# Sequence Changes in a Minibinder Against the Relaxosome Protein MobC

The target was MobC, a plasmid mobilization relaxosome protein from Vibrionaceae; the relaxosome is the protein–DNA complex that prepares a plasmid for transfer.

Target sequence: MPKKENRNVPISFRLTESEYSPFKLILETTELTRTEFFRRVFLNNEYHFDVKEKPSQDYERLLFLFNKTSNNLNQVAHKLNSAYRGDVVSEKVYLETLNNLVSIERLLRGALEKC

Starting minibinder, 87 residues: MLEEEWEAFRRILVEVFGLEALAELIDYMIELGILDEEELAEIMERFPKVFYEIYIETGEIDSPEEREYFRRFLEAFARYREERRRR

Modelled complex:
Amino acid sequence: MPKKENRNVPISFRLTESEYSPFKLILETTELTRTEFFRRVFLNNEYHFDVKEKPSQDYERLLFLFNKTSNNLNQVAHKLNSAYRGDVVSEKVYLETLNNLVSIERLLRGALEKC
Amino acid sequence: MLEEEWEAFRRILVEVFGLEALAELIDYMIELGILDEEELAEIMERFPKVFYEIYIETGEIDSPEEREYFRRFLEAFARYREERRRR
């Protein structure tokens, strides 16, 4: 039979006073140490987590292309800012064009997030 | 439904503006089904306004060939928008 496993993996965390308060009375009235009490809480509860899956090849390619596209759109925004500061375009044109750039980026980001 | 309009727009992005990454991104999003027809139409509507105001008005796009590609796209997209309003 295998030997009893050692508890060699350290885990630490801190609670606020309000987070700890519900357990304070229980811990005062039990023989358990705080460590053992919370260990049993972790091990005896069912936990449901949304674990992020490893990015797919599709998402990795999408992210690569999105980052390159965002850099290109930033360069367009820089040209727009320069044209506005140089009085080549009016404030109305500047604001409308900036809104269009932001809207395009938001649509592309929204599509990416559907992955 | 927007395949012809997107084809023309994609060529403008690549050949006129050199925005290959954007063109490839949109192609891929369409292929994966994560960019729908309304979203694509909105991009195609907003993007020419951006480039007309910045590049054409500032003189950065001065080639007759580039202006002709841009004009052809605007005409094709205007026909598409007219058809959508009537449906």
């Amino acid at each position: 039979m295998p030997k009893k496993e050692n508890r060699n993996v350290p885990i630490s965390f801190r609670l606020t006073e309000s987070e700890y308060s519900p357990f304070k009375l229980i811990l005062e009235t039990t023989e358990l140490t705080r460590t053992e009490f919370f260990r049993r809480v972790f091990l005896n509860n069912e936990y449901h987590f949304d674990v992020k899956e490893k990015p797919s090849q599709d998402y990795e390619r999408l992210l690569f292309l999105f980052n390159k596209t965002s850099n290109n759109l930033n360069q367009v925004a820089h040209k727009l800012n320069s044209a506005y500061r140089g009085d080549v375009v009016s404030e109305k044109v500047y604001l409308e064009t900036l809104n269009n750039l932001v809207s395009i980026e938001r649509l592309l980001r929204g599509a990416l997030e559907k992955c | 439904m927007l395949e012809e309009e997107w084809e023309a727009f994609r060529r403008i992005l690549v050949e006129v503006f050199g925005l290959e990454a954007l063109a490839e991104l949109i192609d891929y999003m369409i292929e994966l089904g994560i960019l729908d027809e309304e979203e694509l139409a909105e991009i195609m509507e907003r993007f020419p306004k951006v480039f007309y105001e910045i590049y054409i008005e500032t003189g950065e796009i001065d080639s007759p060939e580039e202006r002709e590609y841009f004009r052809r796209f605007l005409e094709a997209f205007a026909r598409y928008r007219e058809e959508r309003r009537r449906r």

The site was formed mostly by target helices, between D58 and A83 and between V93 and K114. It offered a greasy groove (L62, L65, F66, L107, L108, A111) bordered by polar and charged residues (D58, R61, K68, T69, K79, N100, S103, K114). The starting binder covered it with helices 2 and 3 and the loops beside them. Every structure and every binding outcome below was computed by a model; none was measured. Each trial was compared with the template, the best design up to that point.

Trial 1. The replacements A21→D, L25→F and I54→V together likely disfavored complex formation, and the template was kept. In helix 2, A21 had touched target K68, and D21 added a salt bridge to it. F25 kept the leucine's contacts with L65, F66, T69 and L108 and reached L62. In helix 3, V54 exchanged contact with T97 for V76. Elsewhere, binder M29 lost L62 and L108, and L22 lost its backbone hydrogen bond to T69. The larger ring at 25 may have disturbed these neighbors, but the trial could not separate the three changes.

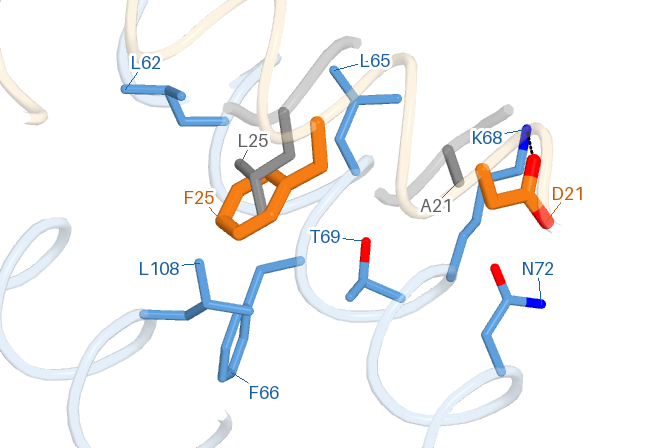
Close-up of A21→D and L25→F, with the old side chains gray, the new ones orange and target residues including K68, L62 and L65 blue. Here and below, any dashes link polar atoms that lie close in one sampled model; the description keeps to bonds found in a majority of the models.

Trial 2. In comparison to the template, the binder carrying Y28→A and M29→L showed a large predicted loss of affinity for the target, and it was not carried forward. Both positions lie in helix 2. Y28 had hydrogen-bonded to target D58 and lain against R61 and L62; A28 only grazed the latter two. L29 kept L62 and A111 but lost L108 and L112. The pair gave up a polar contact and much buried surface at once, which probably explains the drop, though not each residue's share.

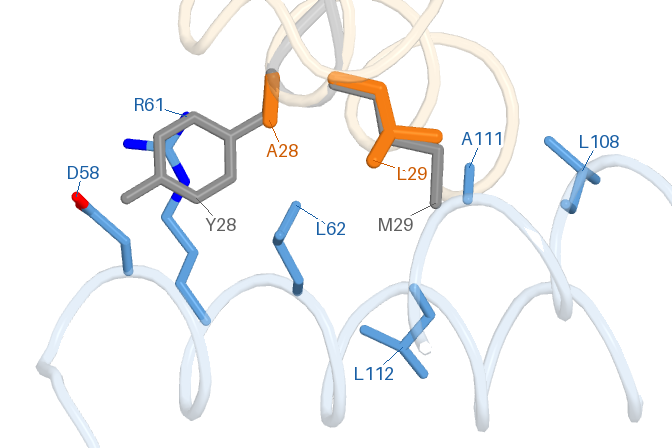
Close-up of Y28→A and M29→L, with target D58, R61, L62, L108, A111 and L112.

Trial 3. For A21→P, E24→Q and E60→Q, the predicted interface was likely equal to the template's, and the template stayed. P21 retained contact with target K68 and the backbone hydrogen bond to T69. Q24, in helix 2, still touched L65 but lost the salt bridge to R61. In the loop after helix 3, Q60 lost the salt bridge to K79. Neutral glutamine cannot replace a glutamate's charge, yet the model showed no net cost; these exposed charge pairs may contribute little here.

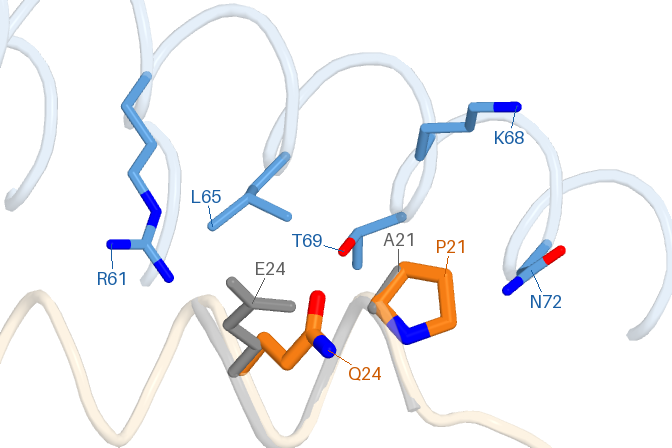
Close-up of A21→P and E24→Q, with target R61, L65, K68, T69 and N72.

Trial 4. For the variant with L25→F and E53→V, binding was expected to be weaker than the template's, so the template was unchanged. F25 again added L62 to the leucine's target contacts, and again M29 lost L62 and L108 while L22 lost its backbone bond to T69. In helix 3, E53 had touched only V93; V53 also reached T97. The gain at 53 did not offset the rest, and the bulk of F25 may again have been the problem, though the pair was not separated.

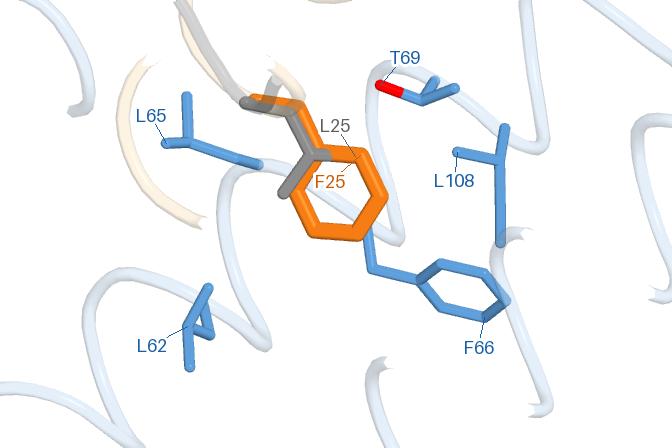
Close-up of L25→F, with the old binder laid onto the new pose and target L62, L65, F66, T69 and L108 shown.

Trial 5. The replacements I26→V, F47→P and T58→M likely disfavored complex formation, and the template remained in place. V26 grazed target L108 as the isoleucine had. P47 kept the contact with I104, and M58 moved from V88 to A83. These contacts do not account for the result. Proline within helix 3 is a plausible cause, since it generally disrupts helices, but it was not tested alone.

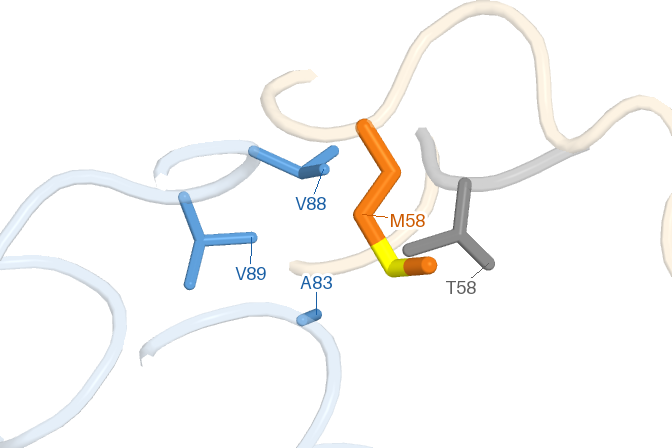
Close-up of T58→M, with target A83, V88 and V89.

Trial 6. In comparison to the template, the binder carrying I34→L, E53→V and I54→V showed a predicted gain in affinity for the target and became the new template. In the loop after helix 2, L34 kept L62, A111, K114 and the backbone hydrogen bond to K114, and added C115. V53 touched V93 and T97, while V54 met V76, K79 and L80. Replacing a charged glutamate with valine beside V93 probably suited that nonpolar patch, but the gain belongs to the three changes jointly.

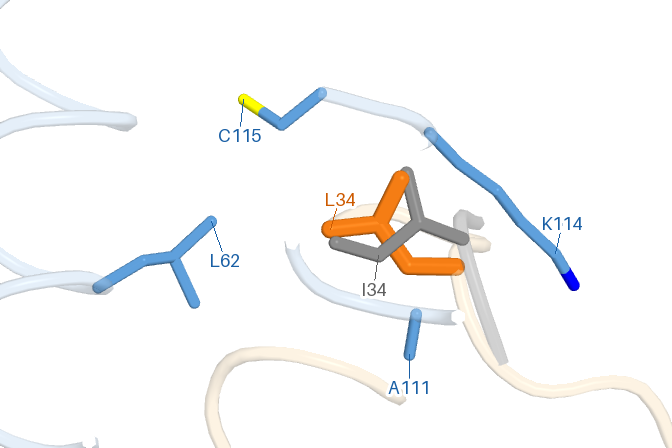
Close-up of I34→L, with target L62, A111, K114 and C115.

Trial 7. For E24→R, K49→H and E57→M, the predicted interface was likely equal to the template's, and the template was retained. In this template E24 touched target L65 without a salt bridge, and R24 did the same. H49 grazed N100 and M57 grazed V88 and V89, just as K49 and E57 had. With the contacts essentially unchanged, an even result is unsurprising.

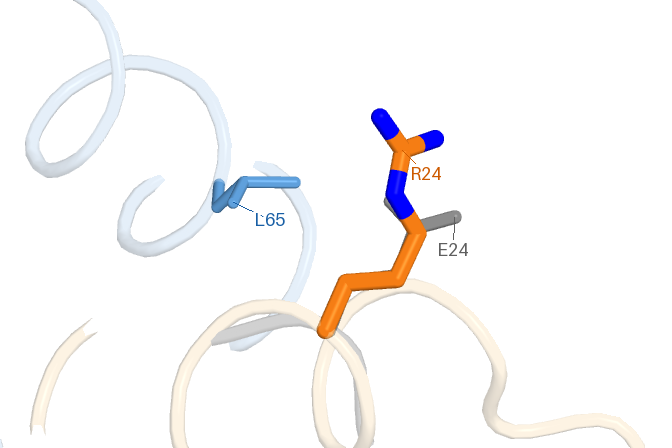
Close-up of E24→R, with target L65.

Trial 8. For the variant with I43→T, R46→K and Y52→H, binding was expected to be stronger than the template's, and all three changes were carried forward. All lie in helix 3. T43 still touched target L107. R46 had hydrogen-bonded to N100; K46 bonded to S103 instead and lay against N100 and I104. Residue 52 had no steady target contact before or after. The shorter lysine kept a polar link to this edge of the site, but the contacts do not clearly explain the improvement.

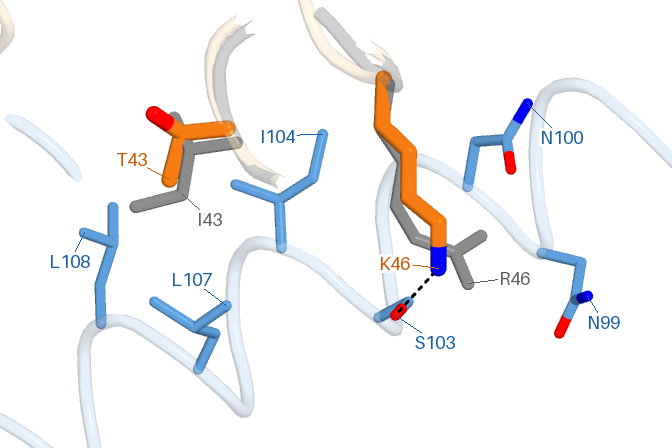
Close-up of I43→T and R46→K, with target N99, N100, S103, I104, L107 and L108.

Trial 9. The replacements K46→L and V53→I likely disfavored complex formation, leaving the template as it was. L46 touched target N100, S103 and I104 but lost the hydrogen bond to S103. I53 met V93 and T97, as valine had. Elsewhere, A21 lost its backbone bond to T69 and M29 lost L62. A leucine cannot hydrogen-bond through its side chain to the polar N100–S103 edge, a likely contributor, although I53 was changed too.

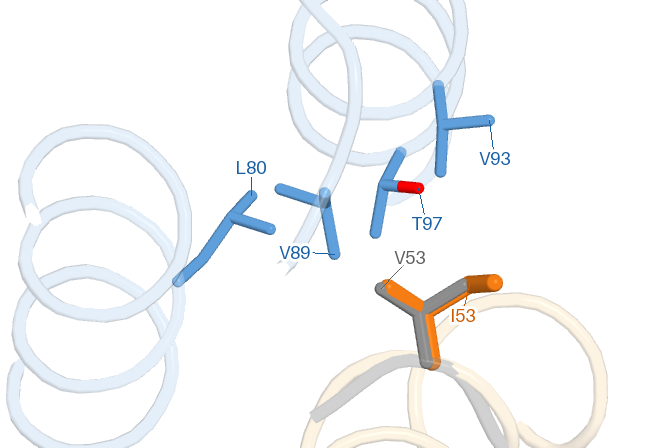
Close-up of V53→I, with target L80, V89, V93 and T97.

Trial 10. In comparison to the template, the binder carrying F47→A and P48→V showed a predicted gain in affinity for the target and became the new template. In helix 3, F47 had lain against L73, I104 and L108; A47 only grazed I104. Residue 48 had no steady target contact in either form. L19 gained V76, I26 gained L108, and the backbone bond of L22 moved from T69 to N72. Removing the bulky ring may have let the helices settle closer, while losing proline may have favored the helix; the two effects were not separated.

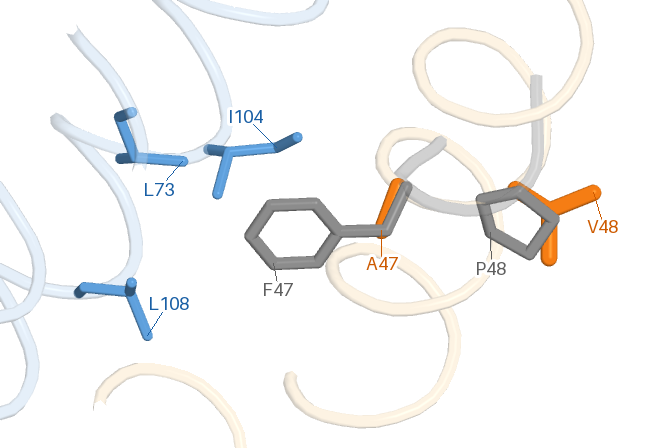
Close-up of F47→A and P48→V, with target L73, I104 and L108.

Trial 11. For A21→Q, L22→K and L34→Y, the predicted interface was likely far worse than the template's, and the changes were dropped. Q21 still touched target K68 but lost the backbone bond to T69. K22 lost the backbone bond to N72. Y34 kept only C115, giving up L62, A111, K114 and its backbone bond to K114. The wide loss around 34 suggests that the larger, more polar tyrosine did not fit there, though all three positions lost contacts.

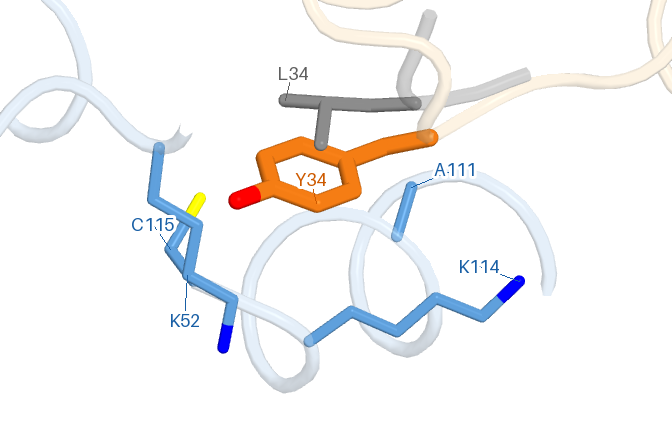
Close-up of L34→Y, with the old binder laid onto the new pose and target K52, A111, K114 and C115 shown.

Trial 12. For the variant with L25→V, I26→F and K46→S, binding was expected to be weaker than the template's, and the template held. V25 lost target F66 while gaining L108, F26 stayed on L108, and S46 exchanged S103 and L107 for N100. M29 lost L112, and both L32 and L34 lost L62. The shorter valine probably filled the greasy groove less well, but the three changes remain entangled.

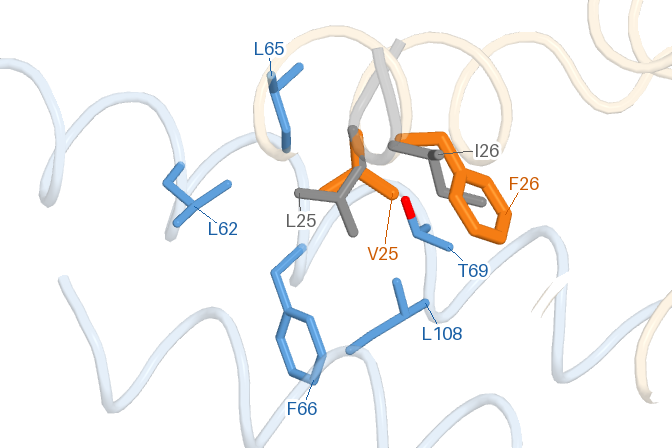
Close-up of L25→V and I26→F, with target L62, L65, F66, T69 and L108.

Trial 13. The replacements L32→F, A47→Y and V50→S likely disfavored complex formation, and the template was kept. F32, in helix 2, held the same target residues as leucine, D58 and L62. Y47 regained L73 and I104. S50 kept L101 but lost T97 and N100, while L19 lost V76 and A21 lost its backbone bond to T69. Small, polar serine covers less nonpolar surface than valine, a probable part of the loss; bulk at 47 may be another.

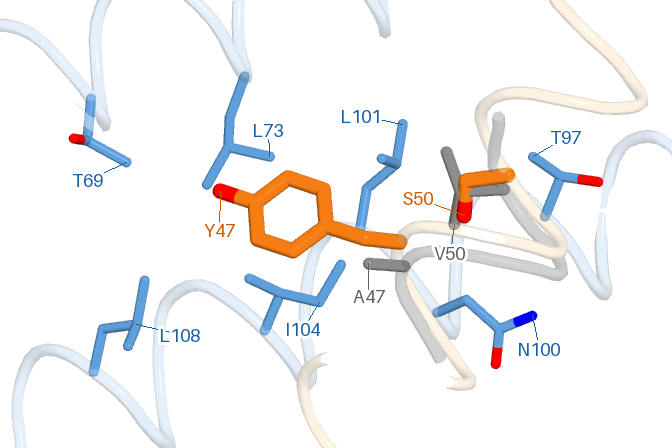
Close-up of A47→Y and V50→S, with target T69, L73, T97, N100, L101, I104 and L108.

Trial 14. In comparison to the template, the binder carrying L35→F, A47→G and E57→H showed a predicted loss of affinity for the target and was set aside. In the loop after helix 2, F35 touched L107 and L108 as well as A111. G47 grazed I104 as alanine had, and H57 stayed at the margin near V88 and V89. Added contact at 35 thus brought no net benefit. Glycine usually loosens a helix, which may have mattered at 47.

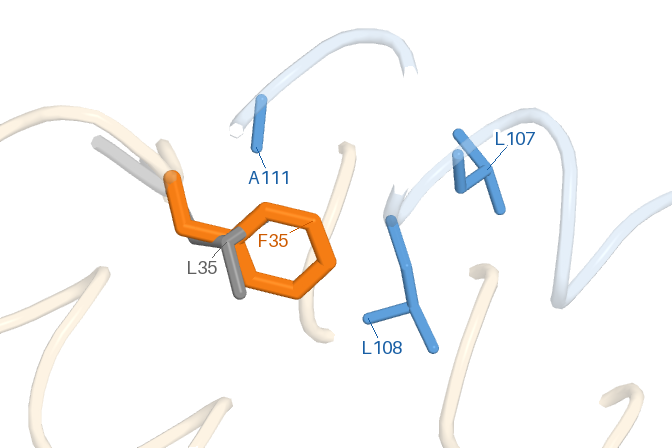
Close-up of L35→F, with target L107, L108 and A111.

Trial 15. For A21→Q, Y28→Q and M29→V, the predicted interface was likely worse than the template's, so nothing was adopted. Q21 gained contacts and hydrogen bonds with target T69 and N72. Q28 exchanged the bond to D58 for one to R61 and lost contact with L62, while V29 kept only A111 of the four residues methionine had covered. The lost nonpolar contact at 28 and 29 probably outweighed the new polar bonds at 21.

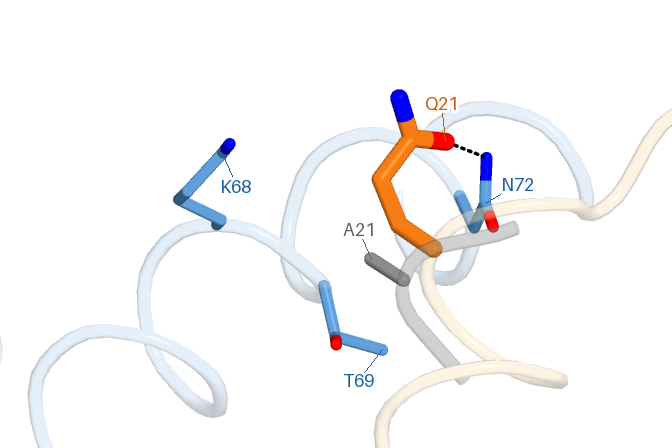
Close-up of A21→Q, with target K68, T69 and N72.

Trial 16. For the variant with L25→T, M29→F and T43→W, binding was expected to be on par with the template's, and the template did not change. T25 gave up target L65 and F66 for a hydrogen bond to T69. F29 retained all four methionine contacts: L62, L108, A111 and L112. W43 lay against I104, L107 and L108 and hydrogen-bonded to the backbone of I104. The large aromatic at 43 may have compensated for the lost leucine at 25.

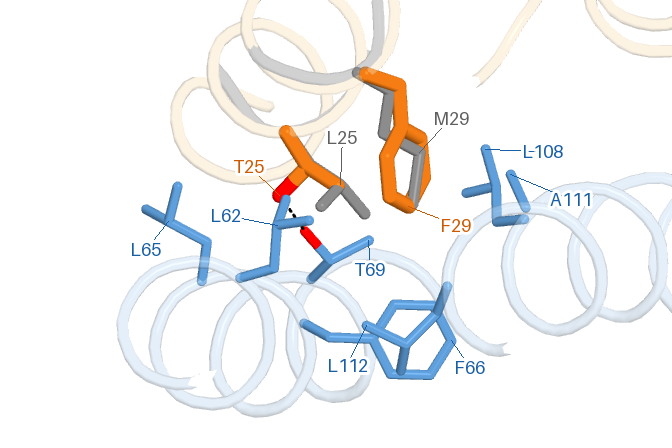
Close-up of L25→T and M29→F, with target L62, L65, F66, T69, L108, A111 and L112.

Trial 17. The replacements Y28→F, E42→A and A47→M likely left complex formation unaffected, and the template continued. F28 lost the hydrogen bond to target D58 but kept contact with D58, R61, L62 and L65. A42, in helix 3, only grazed L107, and M47 gained I104. The retained aromatic ring probably preserved most of what Y28 contributed.

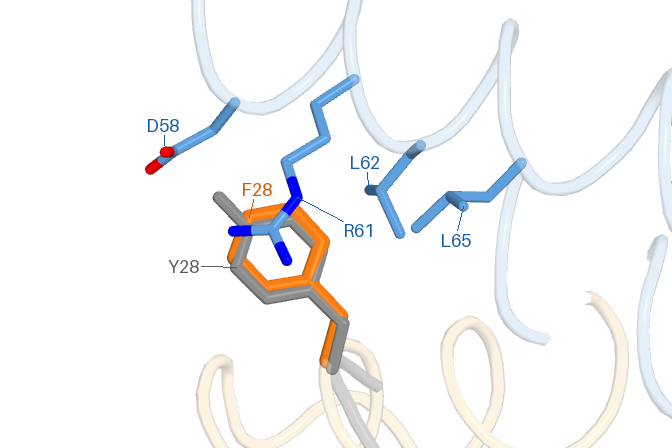
Close-up of Y28→F, with target D58, R61, L62 and L65.

Trial 18. In comparison to the template, the binder carrying L25→F, Y28→A and T43→I showed no predicted change in affinity for the target, and the template stood. F25 added L62 and L108, A28 only grazed R61, L62 and L65, and I43 made firmer contact with L107. M29 lost L62, L108 and L112. Gains at 25 and 43 may have balanced the losses at 28 and 29, so neither F25 nor A28 was costly in every context.

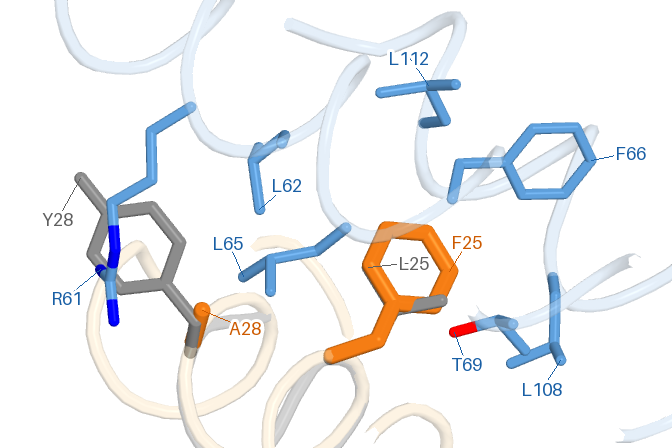
Close-up of L25→F and Y28→A, with target R61, L62, L65, F66, T69, L108 and L112.

The best design overall was the template set in trial 10, carrying I34→L, I43→T, R46→K, F47→A, P48→V, Y52→H, E53→V and I54→V. Its interface was predicted with confidence, and its binding was predicted to be far better than the starting design's.

Final design: MLEEEWEAFRRILVEVFGLEALAELIDYMIELGLLDEEELAETMEKAVKVFHVVYIETGEIDSPEEREYFRRFLEAFARYREERRRR

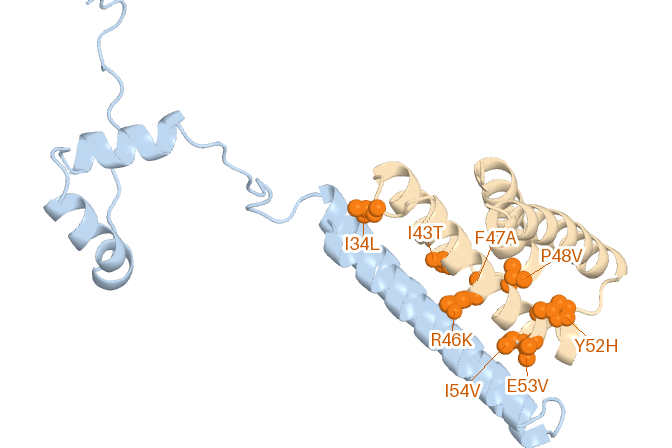
The whole final complex, with the target pale blue, the binder pale orange and the side chains that differ from the start shown as orange spheres.

The predictions favored a binder whose helix 2 fills the target's greasy groove. Positions 25 and 29 carried much of that contact: leucine served at 25, and methionine at 29, where phenylalanine kept the same contacts but leucine and valine lost some. An aromatic residue at 28 suited the D58–L62 stretch, with the hydroxyl apparently dispensable, although alanine there was tolerated in one combination. Leucine at 34 fitted between L62 and K114, and tyrosine accompanied a large loss.

On helix 3, valines at 50, 53 and 54 matched the surface from V76 to L101. Lysine at 46 suited the polar edge near S103; leucine and serine appeared only in weaker combinations. Position 47 favored small alanine, with methionine tolerated, whereas proline, tyrosine and glycine accompanied losses. Position 43 accepted threonine, isoleucine or tryptophan. The charges at 24 and 60 looked optional. The predictions advise against trimming the groove-filling side chains or adding bulk merely to gain contacts. Because every trial combined replacements, these preferences remain provisional.